# A nanobody against bacterial ribosomal protein uL18

Target, large ribosomal subunit protein uL18: MARLNKISDRARKVKGTSERPRLAVHKSIRHITAQIVDDEKAVTLAYAVSGKEDKNNVETAKKIGAEIAQKAQAAGIKKVNFDRRRYLYHGKIKALADAARAGGLEF

Starting nanobody: EVQLVESGGGLVQPGRSLTLSCAASGSISSKDAMGWYRQAPGKQRELVAAIRDTLAIYADSVKGRFTISRDNAKNSIYLQMNSLRPEDTALYYCARRPDIGGPARYWGQGTQVTVSS

Modelled complex:
């Protein structure tokens, strides 16, 4: 597990492994996205993105969090490393994370 | 140690159907997550469908067209692919992820699906 969790303030990157993949979140002007990535094998294990008709708000973030957790359950993924990138842990990001935890993801 | 062998790929015209099969060399449990992934040229391998117990999920791009199923007695999973489109062209892999705390995931060698006019 040489790639796991190098502790460095300067790095600020979260990585996942095959056993504990990375839950990555991204938000843009129109969308909020969650994906689960196996960084060791370069595979997207699960993916959820808001639709064109969804507002980019807290309610949509909750929906995406629930959806990624459901997909993770089917794919046999329980434990993840949460990668909020540079986003603060509040608002949409917190709502997504809380819904994902309520759906059974551990992080 | 568990080997997965995919079969059933081929060249088909758009709108046609194919069924992919994946046979496991060892026992699989209903609690194992089994899935189909695909990799198109120049792209990262991505999830197509997964099943664990009775829960089945699909990528948005295939929902309503593809169906994953499992036959535990035969240690096999299947992917029924209907209404095939050119963008479904890819190398399709079967994958196994054991329950939490189990061994590492295994992949087969893949079966090619080509959808072209």
């Amino acid at each position: 597990m040489a790639r796991l969790n190098k502790i460095s303030d300067r790095a600020r990157k979260v990585k996942g492994t095959s056993e504990r993949p990375r839950l990555a979140v991204h938000k843009s002007i129109r969308h909020i996205t969650a994906q689960i990535v196996d960084d060791e094998k370069a595979v997207t294990l699960a993916y959820a993105v808001s639709g064109k008709e969804d507002k980019n708000n807290v309610e949509t973030a909750k929906k995406i969090g629930a959806e990624i957790a459901q997909k993770a359950q089917a794919a046999g993924i329980k434990k993840v490393n949460f990668d909020r990138r540079r986003y603060l842990y509040h608002g949409k990001i917190k709502a997504l994370a809380d819904a994902a935890r309520a759906g059974g993801l551990e992080f | 140690e568990v080997q997965l062998v995919e079969s059933g790929g081929g060249l088909v015209q758009p709108g046609r159907s194919l069924t992919l099969s994946c046979a496991a060399s060892g026992s699989i449990s209903s609690k194992d997550a089994m899935g189909w992934y695909r990799q198109a040229p120049g792209k990262q391998r991505e999830l197509v469908a997964a099943i664990r117990d009775t829960l089945a999920i699909y990528a948005d791009s295939v929902k309503g067209r593809f169906t994953i199923s499992r036959d535990n007695a035969k240690n096999s999973i299947y992917l029924q692919m209907n209404s095939l489109r050119p963008e479904d062209t890819a190398l399709y892999y079967c994958a196994r992820r054991p329950d939490i705390g189990g061994p590492a995931r295994y992949w087969g060698q893949g079966t090619q699906v080509t959808v072209s006019s």

Numbering runs sequentially along each chain and follows no antibody scheme. The nanobody's framework lies against a target strand, Ala42 to Leu45. Its CDR1 and CDR2 loops meet a target helix bearing Lys71, Gln73, Ala74 and Ala75, while CDR3 reaches the target loops around Gly76 and Ser18.

All structures and binding effects here are computed, and only experiments could confirm them. Each round mutates the template, meaning the best design so far.

## CDR2 and CDR3 around the helix end

Problem 1. If binder Tyr58 were changed to His, would the nanobody lose grip on the target?

Solution. No, its predicted grip tightens, and His58 enters the template. Either ring only grazes target Lys71. Two hydrogen bonds appear elsewhere: binder Arg52 reaches the backbone of target Gln73, and binder Gly101 pairs backbone to backbone with target Gly76. The benefit may therefore be indirect.

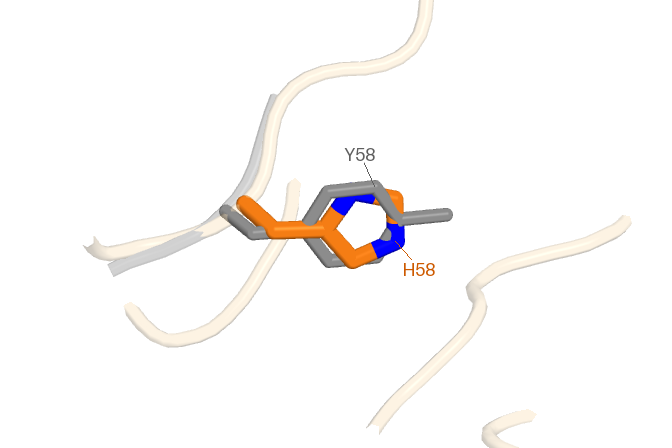
Tyr58 to His, with the old side chain gray and the new one orange; target residues, blue in close-ups, are too distant to appear here. Throughout, dashed lines are the polar contacts of just the one model drawn; the description keeps to bonds found in a majority of the models.

Problem 2. True or false: with binder Arg97 changed to Thr, the nanobody binds less tightly than the template.

Solution. True, it is predicted to bind far less tightly. Arg97 rests against target Gly76, whereas the variant has no reliable placement. Threonine is probably too short to span that gap.

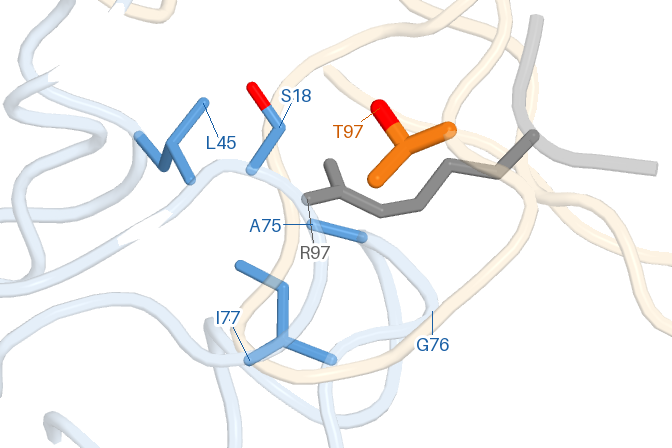
Arg97 to Thr, overlaid on the template's pose, with target Ser18, Leu45, Ala75, Gly76 and Ile77.

Problem 3. Do binder Ala50 to Ser and Ile57 to Leu together weaken or strengthen binding?

Solution. They greatly weaken predicted binding. In the template, Ala50 sits against target Ala74 and Ala75, and Ile57 against target Lys71 and Ala74. The variant finds no convincing fit. A hydroxyl on a nonpolar patch or altered branching could be responsible, but this round cannot separate them.

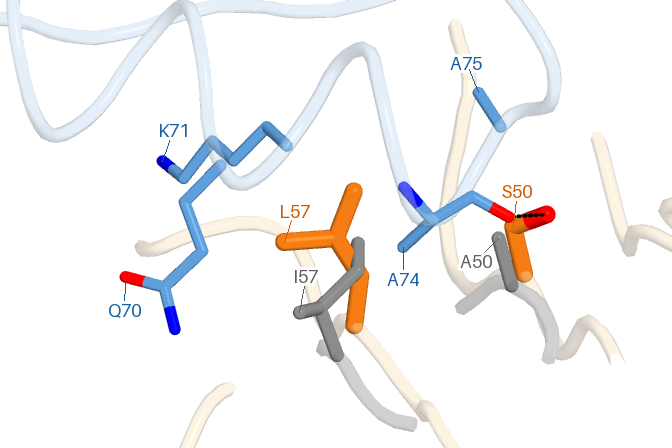
Ala50 to Ser and Ile57 to Leu, with target Gln70, Lys71, Ala74 and Ala75.

Problem 4. You need a binder at least as good as the template. Does changing its Arg97 to Tyr clear that bar?

Solution. No, the prediction falls far short, and the binding position becomes uncertain. A rigid, neutral ring apparently cannot replace flexible, charged arginine beside target Gly76, so bulk alone seems insufficient.

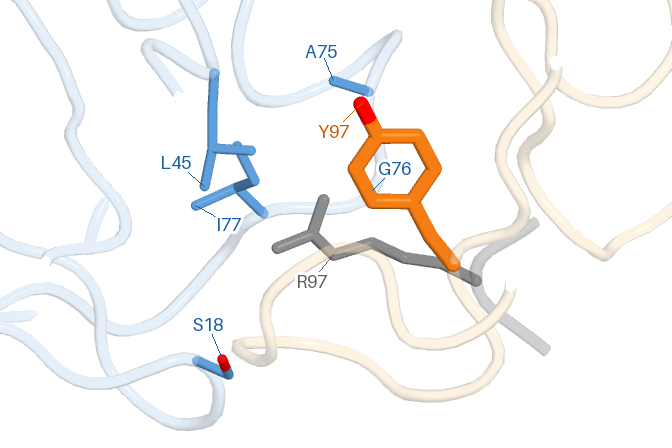
Arg97 to Tyr, overlaid on the template's pose, with target Ser18, Leu45, Ala75, Gly76 and Ile77.

## The edges of the loop contacts

Problem 5. Would changing binder Ile51 to Asn loosen the grip?

Solution. Yes, the modelled grip loosens. Both residues only brush target Ala74, but binder Pro103 loses its contact with target Glu19. A polar side chain here may disturb the nanobody's own packing.

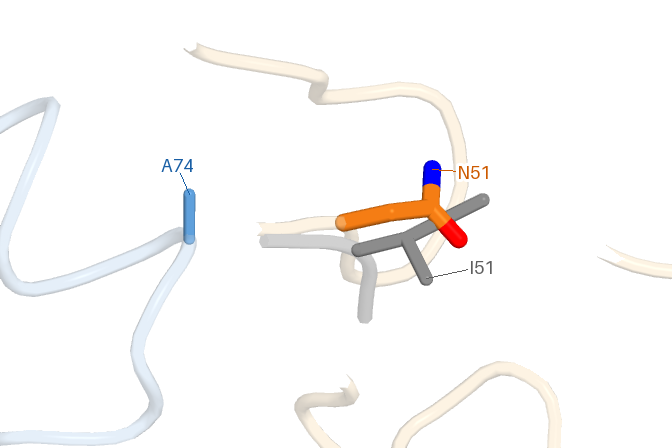
Ile51 to Asn, with target Ala74.

Problem 6. True or false: changing binder Leu55 to Val gives weaker binding than the template.

Solution. True, computed binding is weaker. Leucine lies against target Gln73 and Ala74, while valine keeps no lasting contact, probably because it is shorter. A hydrogen bond gained between binder Arg97 and the backbone of target Gly76 does not compensate.

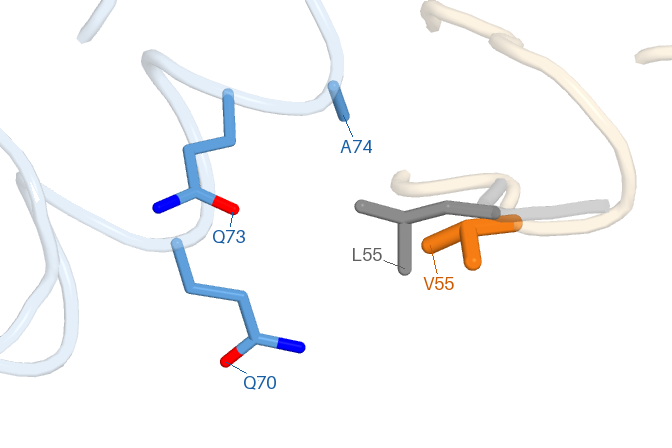
Leu55 to Val, with target Gln70, Gln73 and Ala74.

Problem 7. Does binder Arg105 to Asp weaken or strengthen binding?

Solution. It sharply weakens predicted binding, leaving no dependable pose. Arg105 has no stable target contact, so contacts do not explain the loss. Repulsion between the new aspartate and target Glu19 is one possibility.

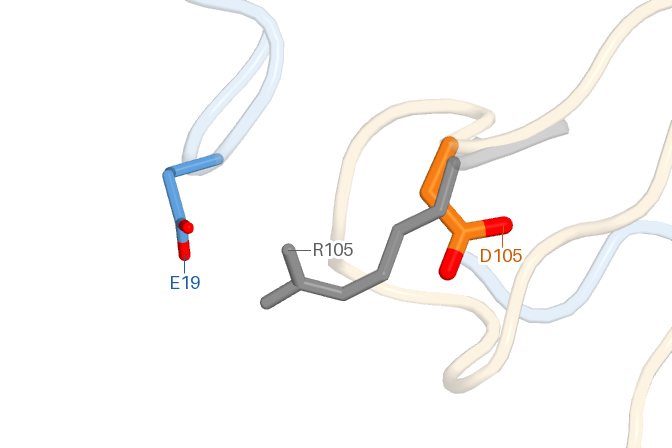
Arg105 to Asp, overlaid on the template's pose, with target Glu19.

## The helix face and the adjoining loop

Problem 8. You need to match or beat the template. Does binder Arg52 to Tyr qualify?

Solution. Yes, predicted binding roughly matches, though the template is kept. Arg52 bonds to the backbone of target Gln73 and touches Ala74. Tyr52 instead meets target Asp98, Ala99 and Ala102 in a different pose, so the tie does not show that tyrosine can do arginine's job.

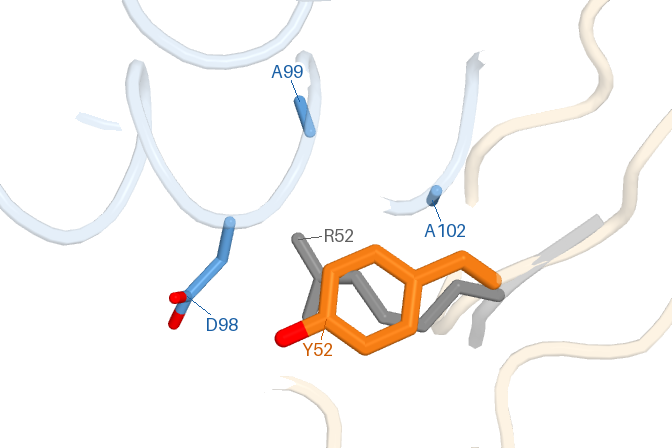
Arg52 to Tyr, with the template overlaid on the new pose beside target Asp98, Ala99 and Ala102.

Problem 9. If binder Ile57 were changed to Asp, would the nanobody lose grip?

Solution. Yes, its expected grip loosens greatly. Isoleucine's packing against target Lys71 and Ala74 gives way to an uncertain placement. Despite the nearby lysine, burying a charge here probably costs more than it returns.

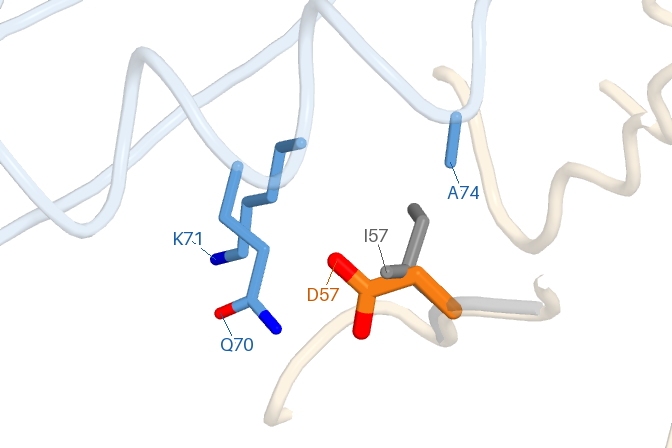
Ile57 to Asp, overlaid on the template's pose, with target Gln70, Lys71 and Ala74.

Problem 10. True or false: the binder's Ile57 to Trp variant holds less tightly than the template.

Solution. True, and the predicted loss is large. No trustworthy pose remains, which suggests that the space beside target Lys71 and Ala74 cannot hold a double ring.

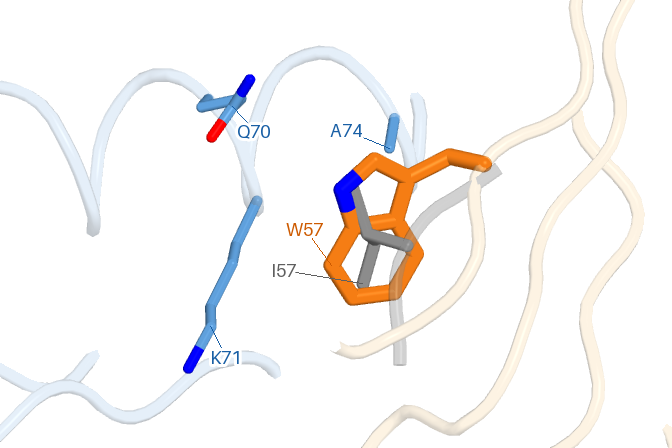
Ile57 to Trp, with target Gln70, Lys71 and Ala74.

Problem 11. Do binder His58 to Tyr and Ile100 to Gly weaken or strengthen binding?

Solution. They weaken modelled binding. Position 58 still skims target Lys71. Ile100 lightly touches target Gly76 and Lys78, and glycine brushes only Lys78. Both hydrogen bonds gained in round 1 disappear, but either mutation could contribute.

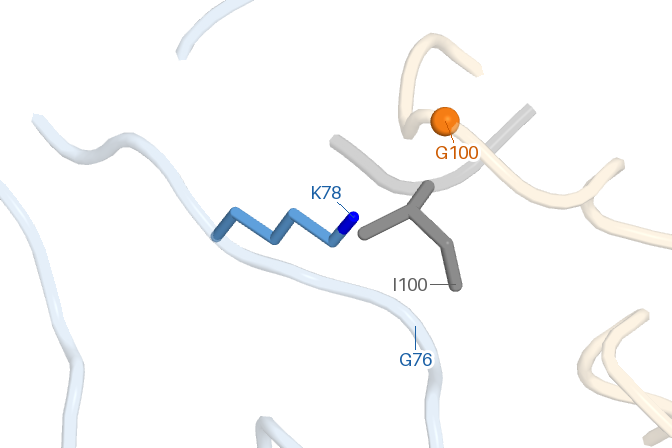
Ile100 to Gly, with target Gly76 and Lys78.

Problem 12. The template sets the bar. Does a binder with Arg52 to Gly and Asp99 to Asn clear it?

Solution. No, it is predicted to fall far short, with no clear placement. Glycine removes the side chain that engages target Gln73 and Ala74, while asparagine neutralizes a residue that scarcely reaches target Gly76. The first loss looks more serious, although neither is tested alone.

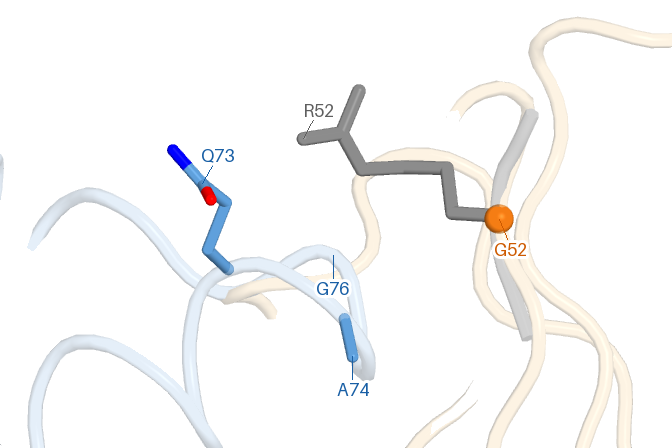
Arg52 to Gly, overlaid on the template's pose, with target Gln73, Ala74 and Gly76.

Problem 13. Would changing binder Ile57 to Ala cost the nanobody its grip?

Solution. No, the predicted grip tightens, and Ala57 joins His58 in the template. Alanine keeps the contact with target Lys71 and gives up Ala74. A small nonpolar side chain may let CDR2 settle more comfortably against the helix.

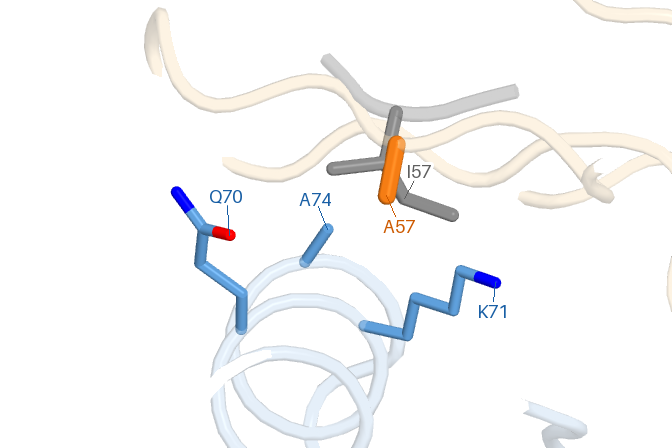
Ile57 to Ala, with target Gln70, Lys71 and Ala74.

Problem 14. True or false: changing binder Arg52 to Trp gives looser binding than the template.

Solution. True, computed binding is far looser, and the pose is unresolved. The stiff ring probably cannot reproduce arginine's hydrogen bond to the backbone of target Gln73 while fitting against Ala74.

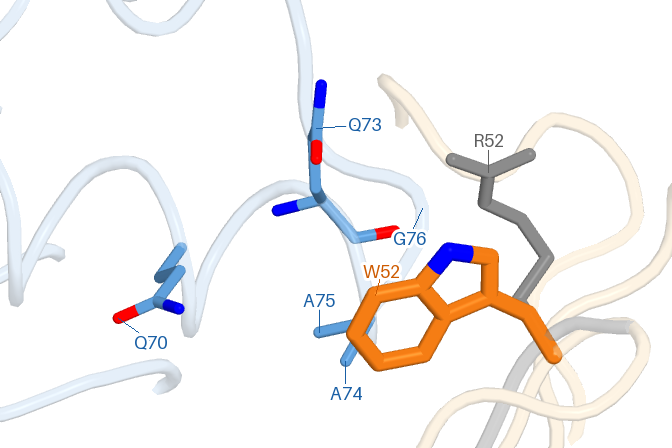
Arg52 to Trp, overlaid on the template's pose, with target Gln70 and Gln73 through Gly76.

## Around target Ala74 and Ala75

Problem 15. Do binder Ala56 to Ile and His58 to Tyr weaken or strengthen binding?

Solution. They strengthen predicted binding, and both enter the template. Ala56 only grazes target Ala74, whereas Ile56 makes a hydrogen bond through its backbone to target Gln70. Position 58 still brushes target Lys71, and binder Trp107 gains contact with target Val43. Isoleucine may reposition the backbone, but the credit belongs to the pair.

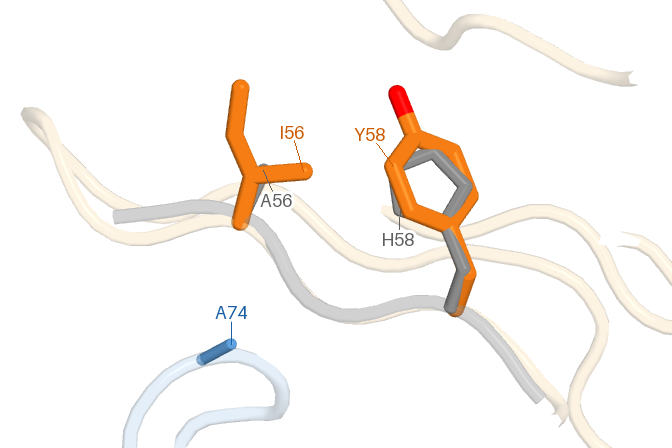
Ala56 to Ile and His58 to Tyr, with target Ala74.

Problem 16. You need a binder no worse than the template. Does changing its Ile51 to Val suffice?

Solution. Yes, expected binding is about equal, and the template keeps Ile51. Both residues make only glancing contact with target Ala74. Unlike asparagine, valine stays nonpolar, which may preserve the nanobody's internal packing.

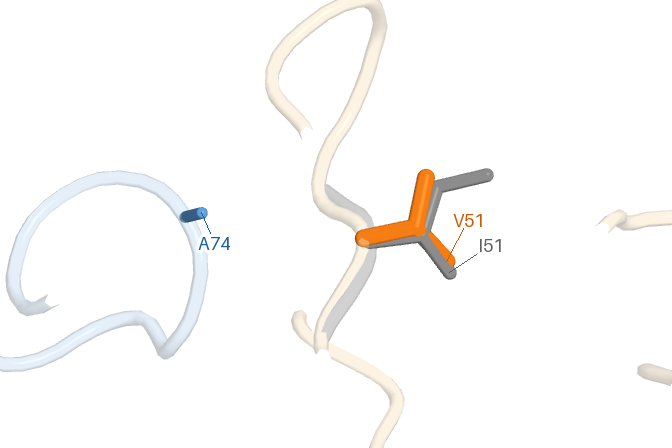
Ile51 to Val, with target Ala74.

Problem 17. If binder Ala57 were changed to Leu, would the grip loosen?

Solution. Yes, the modelled grip loosens severely. Alanine rests against target Lys71, while the leucine variant has no reliable fit. Since isoleucine is tolerated, shape seems to matter as well as size.

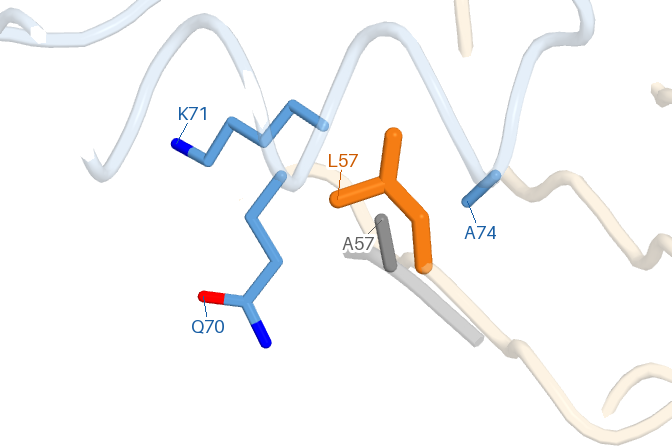
Ala57 to Leu, with target Gln70, Lys71 and Ala74.

Problem 18. True or false: a binder with Ala33 to Tyr and Ala50 to Met holds less tightly than the template.

Solution. True, its predicted hold is far weaker, with no settled pose. Both alanines touch target Ala75, and binder Ala50 also touches target Ala74. Larger side chains probably crowd the helix, though their separate effects are unknown.

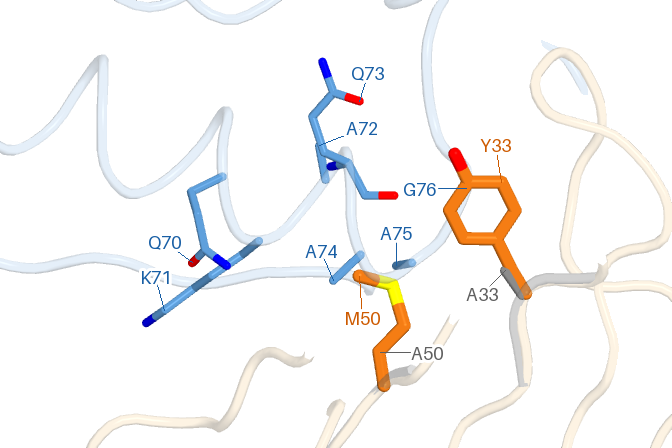
Ala33 to Tyr and Ala50 to Met, overlaid on the template's pose, with target Gln70 through Gly76.

## The whole interface

The best design comes from round 15 and is predicted to bind far better than the start, with a confidently modelled interface. It carries Ala56 to Ile and Ile57 to Ala, with position 58 back to tyrosine.

Final nanobody: EVQLVESGGGLVQPGRSLTLSCAASGSISSKDAMGWYRQAPGKQRELVAAIRDTLIAYADSVKGRFTISRDNAKNSIYLQMNSLRPEDTALYYCARRPDIGGPARYWGQGTQVTVSS

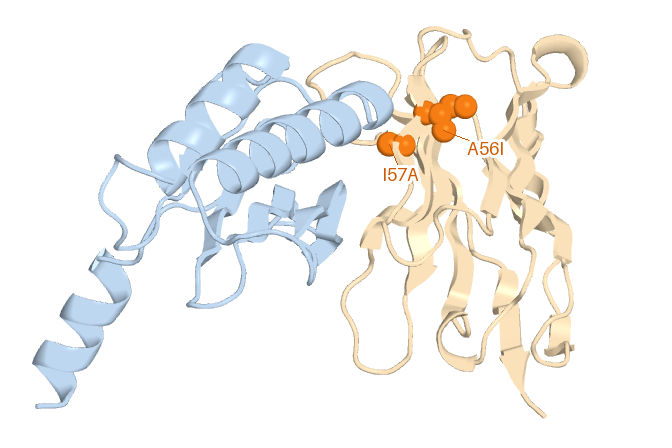
The final complex, with the target pale blue, the binder pale orange and side chains that differ from the start as orange spheres.

The predictions favor a close fit to the target helix: small alanines at binder positions 33, 50 and 57, although 33 and 50 are varied only in paired mutations. They also favor the reach of binder Leu55, the hydrogen bonding of Arg52 to target Gln73, a nonpolar residue at binder position 51, and Ile56 alongside Tyr58. In CDR3, they favor arginine at 97, beside target Gly76, and at 105 over aspartate.

The framework contacts go untested but persist. Binder Tyr37, Gln44, Arg45, Leu47 and Trp107 line the target strand, and binder Asp60 forms a salt bridge with target Lys71.

On the binder, the predictions argue against Asp, Leu or Trp at 57, enlarging 33 and 50 together, shortening Leu55 to Val, Asn at 51, Trp at 52, and Thr or Tyr at 97.